The FlgN protein from Pseudobutyrivibrio posed a problem of mixed chemistry. The site lay mostly on helices, where aliphatic side chains alternated with amides and charges of both signs. A nanobody had to cover the nonpolar patches while supplying partners for the polar groups it buried. All structures and outcomes described here were computed, and none was measured.

The target, possibly one domain of the protein, was: MASLMDELLLTMDGETEQYEKLISLNGEKKDSIIHKKLDVLEAITAQEQAIADSLLELEKRRVKLLGSIATVMGHDGEQISVSWMIDNLSNQPVEQQQLINARGRLKEAASNVQVLNNQVQALLRQALEMVDFDIQLIKSIKQAPQTSNYGRDANTTGSVLSRSGFDAKQ

The starting nanobody, numbered sequentially rather than by an antibody scheme, was: EVQLVESGGGVVQPGGSLRLSCVASRIISDVYVDAWYRQTPGNQRDWLATIIKDTLISYADSVKGRFTVSRDNAKNTVYLQMNSLRPEDTALYYCRDSFYDYWGQGTLVTVSS

Each variant was made from the best design up to that point, called the parent.

D101N removed the charge from a CDR3 aspartate that formed a salt bridge with the target's Arg62 and lay against its Leu66 and Ser81. Computed against the parent, the outcome was strongly negative for binding. No reliable pose emerged. Since asparagine is nearly the same size, the charge was probably what mattered.

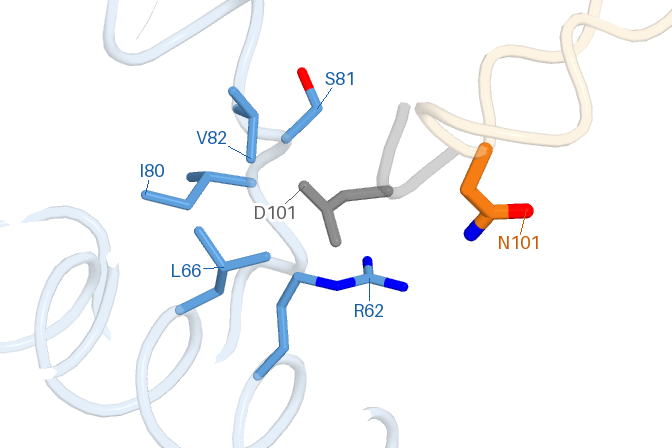
D101N near target Arg62, Leu66 and Ser81, with the old side chain gray, the new one orange and target residues blue. Throughout, dashed lines are the polar contacts of just the one model drawn; the text counts only contacts that most of the models share.

F99V shrank a CDR3 residue that rested on the target's Leu106, Lys107 and Ala110. The prediction classed it as affinity-enhancing, and it became the parent. Valine kept only the Lys107 contact, so the ring may have been too bulky for the loop to settle comfortably.

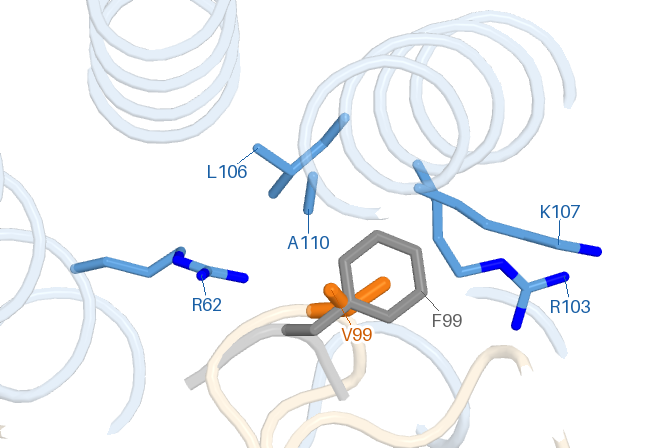
F99V beside target Leu106, Lys107 and Ala110.

Y100V/D101V replaced a tyrosine lying on target Lys107 together with the aspartate, which in this parent also hydrogen-bonded to the backbone of target Val82. The predicted call was sharply reduced binding. The model could not place the variant with confidence. Losing the carboxylate was a plausible cause, although the tyrosine's share remained unknown.

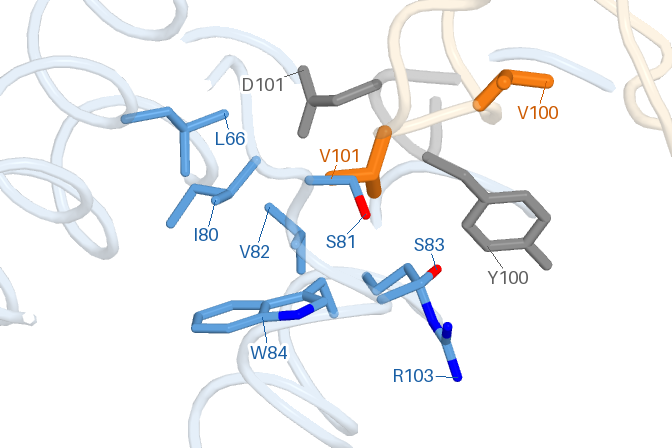
Y100V/D101V laid onto the parent's pose, near target Leu66, Val82 and Arg103.

K53G/I57T altered CDR2. Lys53 paired with the target's Glu48 and touched its Val113 and Asn117, but also approached its positively charged Lys29, while Ile57 grazed its Gln49. With both substitutions in place, the binder was predicted to outperform the parent, and both were retained. Gly53 only brushed target Gln114 and Asn117, and Thr57 stayed marginal. Relief of repulsion may have outweighed the lost salt bridge, though neither substitution was tested alone.

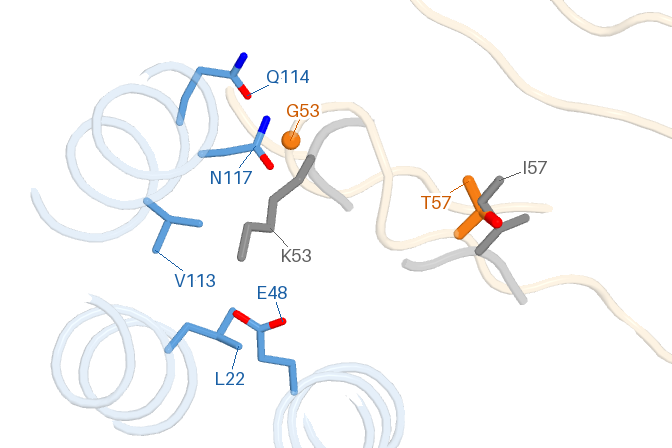
K53G/I57T with target Glu48, Val113 and Asn117.

Y32H/V33H/G53Q changed a CDR1 tyrosine hydrogen-bonded to target Gln114, a valine with no steady contact, and the new glycine. Judged against the parent, its modelled hold was firmer, and it was carried forward. His32 preserved the Gln114 bond, His33 bonded to the target's Tyr19 and Glu59, and Gln53 reached its Val113 and Asn117. The binder's Val31 and Tyr37 also gained contacts. Giving idle position 33 polar partners was a likely benefit, but credit belonged to the set.

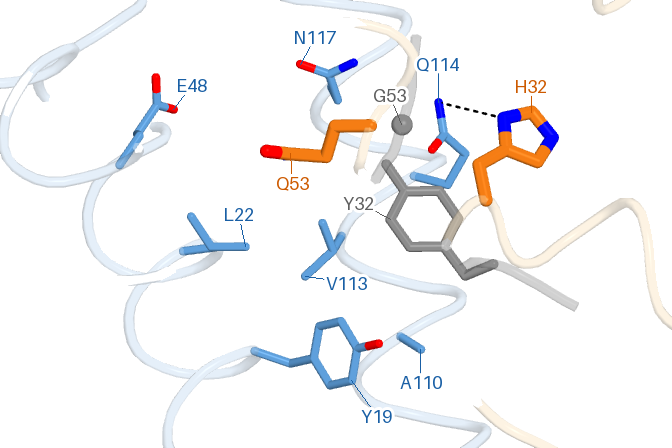
Y32H and G53Q near target Val113, Gln114 and Asn117.

D30S/Y100K/D101N replaced an aspartate at the fringe of target Ser111 and Gln114, the tyrosine on target Lys107, and the aspartate paired with target Arg62. The predicted consequence for complex formation was a large loss. No dependable pose was found. D101N had done as much alone, and a lysine near target Lys107 may have added repulsion.

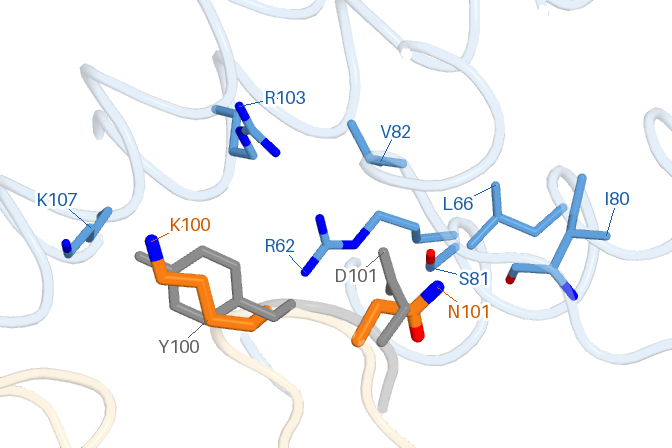
Y100K and D101N laid onto the parent's pose, near target Arg62 and Lys107.

L56G/V99I removed the binder leucine covering target Glu48 and Ala52, and enlarged the valine whose backbone bonded to target Arg62. The computed effect on binding was strongly negative. Gly56 scarcely reached the target, while Ile99 met target Tyr19 and Ala110 but lost the backbone bond. Either the stripped packing or a displaced CDR3 could have been responsible.

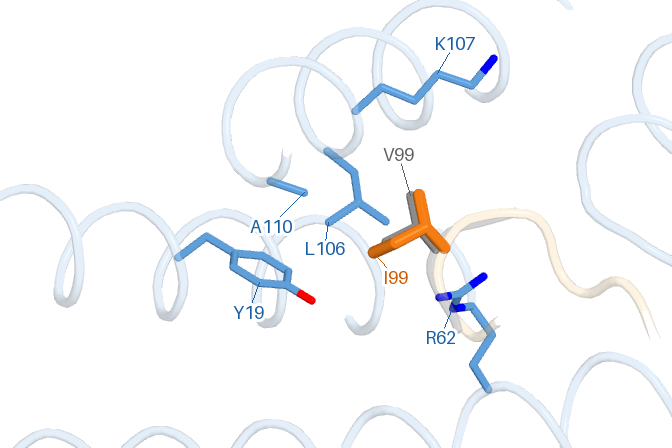
V99I among target Tyr19, Arg62 and Ala110.

D30P/L56I changed the fringe aspartate and the same leucine on target Glu48 and Ala52. It was classed as affinity-neutral in the prediction, and the parent stayed. Pro30 settled on target Ser111 and Gln114, whereas Ile56 kept Glu48 and gave up Ala52. Gains and losses here and nearby may have cancelled.

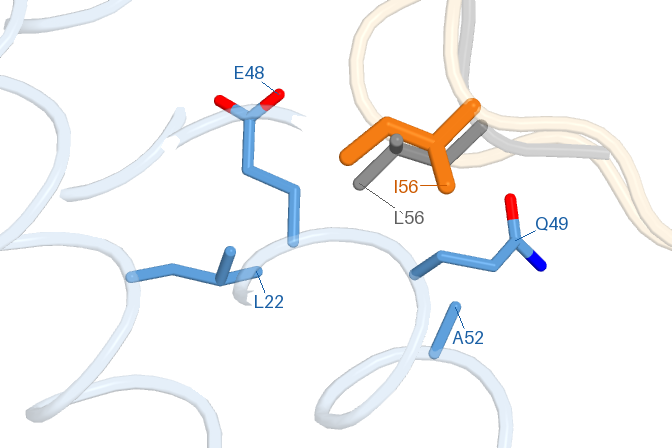
L56I beside target Glu48 and Ala52.

Q53G/S58T removed the glutamine on target Val113 and Asn117 and added a methyl group to a serine that skimmed target Gln49, Asp53 and Leu56. The predicted call was enhanced binding, making this the new parent. Thr58 hydrogen-bonded to Gln49. Gly53 made little contact, but neighboring Asp54 now bonded to target Asn117 and lay on Gln121. Glycine may have let the loop reposition, and its return suggested that the glutamine had been dispensable.

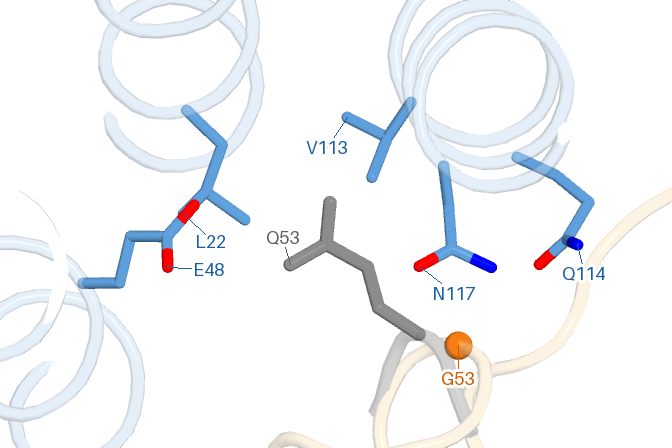
Q53G near target Val113, Gln114 and Asn117.

I52V shortened the CDR2 isoleucine that rested on target Ala52. With it in place, the binder was predicted to underperform the parent. Valine made only glancing contact with target Tyr19, Leu22 and Leu55. This nonpolar patch apparently needed the longer side chain's reach.

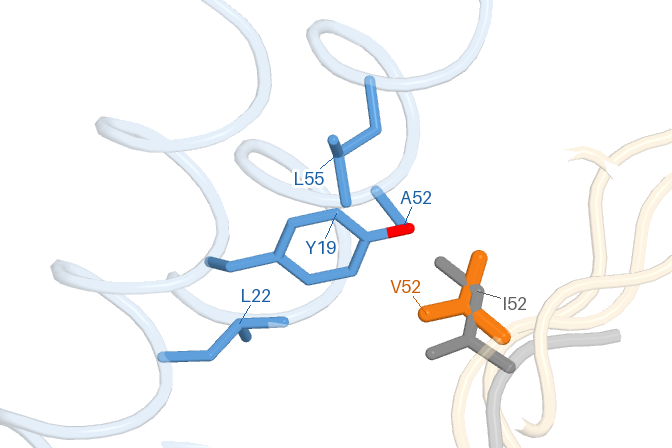
I52V facing target Tyr19, Leu22, Ala52 and Leu55.

T55S/L56Y/T58R replaced a threonine grazing target Gln121, the leucine spanning target Glu48, Gln49 and Ala52, and the threonine bonded to Gln49. The modelled hold was much looser than the parent's. Yet Tyr56 hydrogen-bonded to target Lys29 and Glu48, and Arg58 formed a salt bridge with target Asp53, while Ser55 remained peripheral. These polar links perhaps failed to repay their desolvation and the lost packing on Ala52.

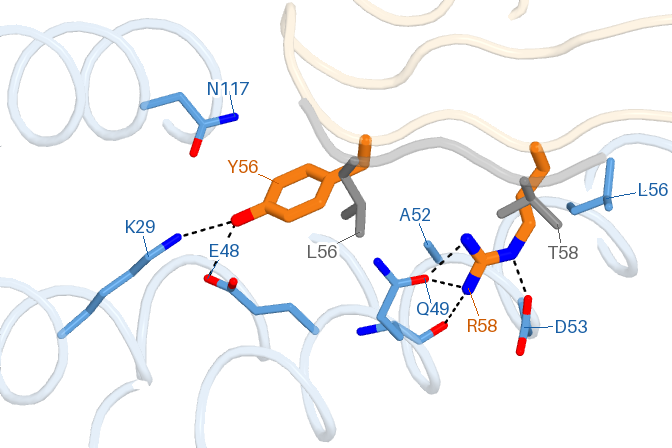
L56Y and T58R near target Lys29, Glu48, Gln49 and Asp53.

D30N/D54R changed the fringe aspartate and the one engaging target Asn117 and Gln121. For complex formation, the prediction was a loss. Asn30 remained marginal, whereas Arg54 gave up both contacts and approached target Arg125. Charge reversal beside that arginine was the likelier cause.

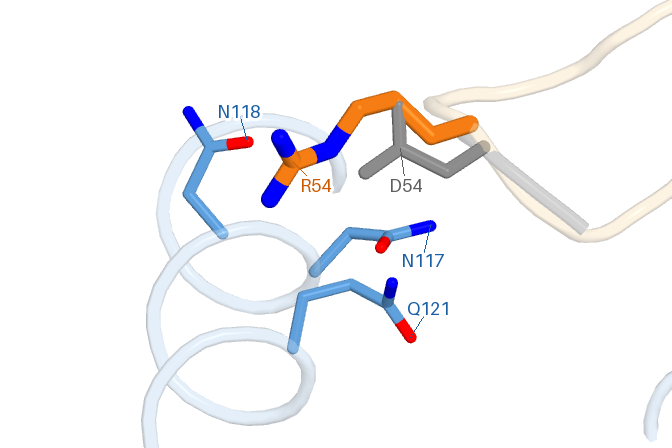
D54R near target Asn117 and Gln121.

A35T enlarged a binder alanine that only just reached target Glu59. Computed against the parent, it was strongly negative for binding. Threonine touched Glu59 no more firmly, so its own contacts did not explain the result. The binder's His33 lost target Tyr19 and Leu55, and His32 lost its packing on Gln114, hinting that the branched side chain had disturbed CDR1.

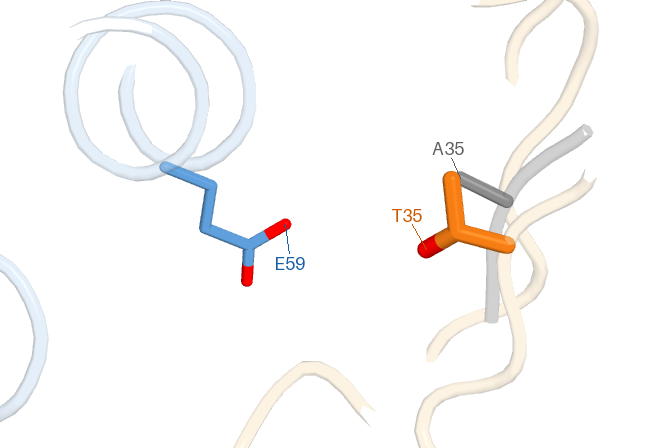
A35T beside target Glu59.

D30N/T58V/D101I altered the fringe aspartate, the threonine bonded to target Gln49, and the aspartate paired with target Arg62. The predicted classification was affinity-reducing. Asn30 grazed target Lys107, Val58 lay on target Ala52, and Ile101 rested against target Arg62, Val63 and Leu66. Nonpolar contact apparently made up only partly for the missing hydrogen bonds and salt bridge.

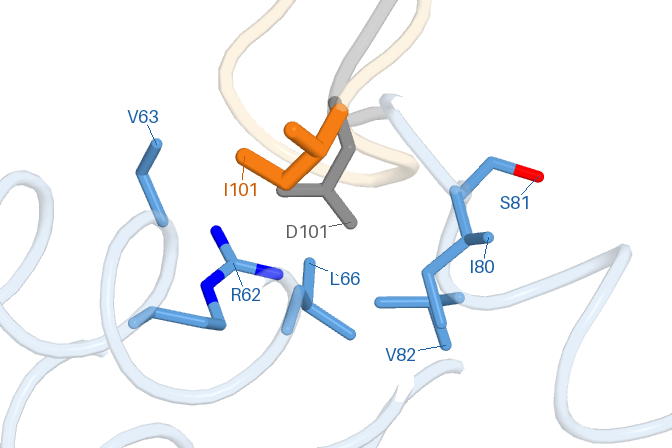
D101I among target Arg62, Val63 and Leu66.

H32Q replaced the histidine that lay against target Gln114 and hydrogen-bonded to it. The predicted call was essentially unchanged binding, and the parent was kept. Glutamine retained the packing without the bond, suggesting that this bond contributed little.

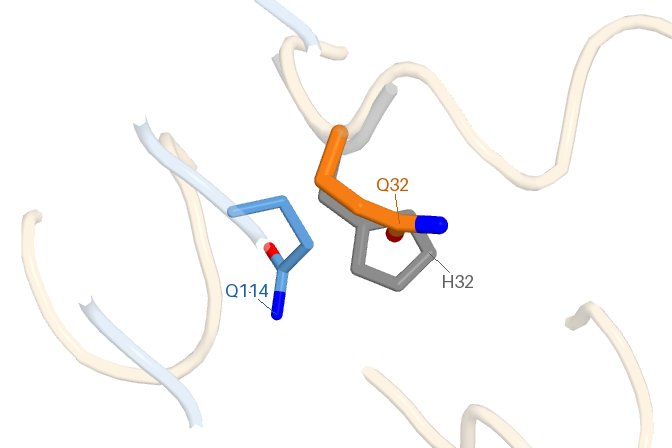
H32Q beside target Gln114.

V99P/D101E replaced the valine that touched target Lys107 and Ala110 and bonded through its backbone to Arg62, and lengthened the aspartate paired with that arginine. The binder was predicted to fall far short of the parent. Glu101 preserved the salt bridge and the bond to target Val82, but Pro99 kept only Ala110, and the binder's Trp103 lost target Val63 and its bond to Gln79. Proline's rigid backbone or glutamate's extra length may have shifted CDR3.

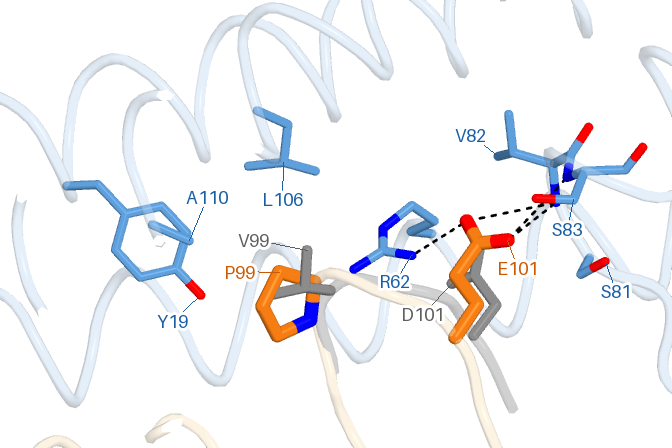
V99P/D101E near target Arg62, Val82 and Ala110.

The best design overall was therefore the Q53G/S58T variant, which differed from the start by Y32H/V33H/K53G/I57T/S58T/F99V. It had a confidently modelled interface and far better predicted binding than the starting nanobody.

Its sequence was: EVQLVESGGGVVQPGGSLRLSCVASRIISDVHHDAWYRQTPGNQRDWLATIIGDTLTTYADSVKGRFTVSRDNAKNTVYLQMNSLRPEDTALYYCRDSVYDYWGQGTLVTVSS

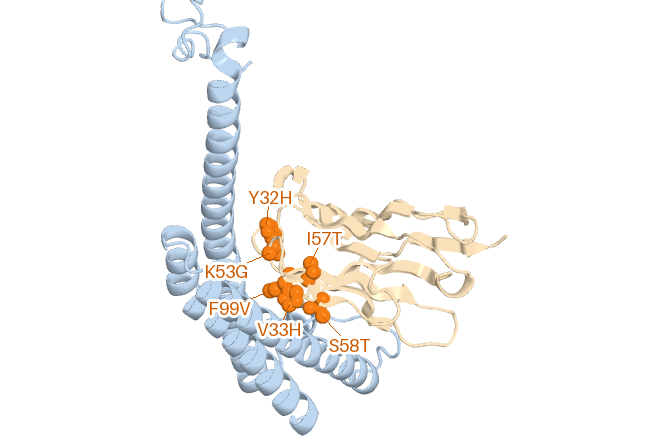
The final complex, with the target pale blue, the binder pale orange and side chains that differ from the start as orange spheres.

The predictions favored a binder anchored on the target's Glu59 and Arg62. Binder Tyr37, Arg96 and Ser98 met the glutamate, while Asp101 paired with the arginine and bonded to the target's Val82 backbone. Every variant lacking that aspartate fared worse. Around this polar center, the binder's Trp47, Tyr100 and Trp103 supplied aromatic packing, and its Ile52 and Leu56 covered target Ala52 with aliphatic side chains.

Elsewhere on the binder, the models favored valine over phenylalanine at 99, alanine at 35 and glycine at 53, with His33, Asp54 and Thr58 offering hydrogen bonds to target Tyr19, Asn117 and Gln49. Positions 30 and 32 appeared more tolerant. The predictions argued against neutralizing position 101, shortening 52 or enlarging 35, and, less directly, against positive charge at 53 or 54, proline at 99, and glycine or tyrosine at 56. Throughout, the fit of a side chain seemed to matter more than how many contacts it made.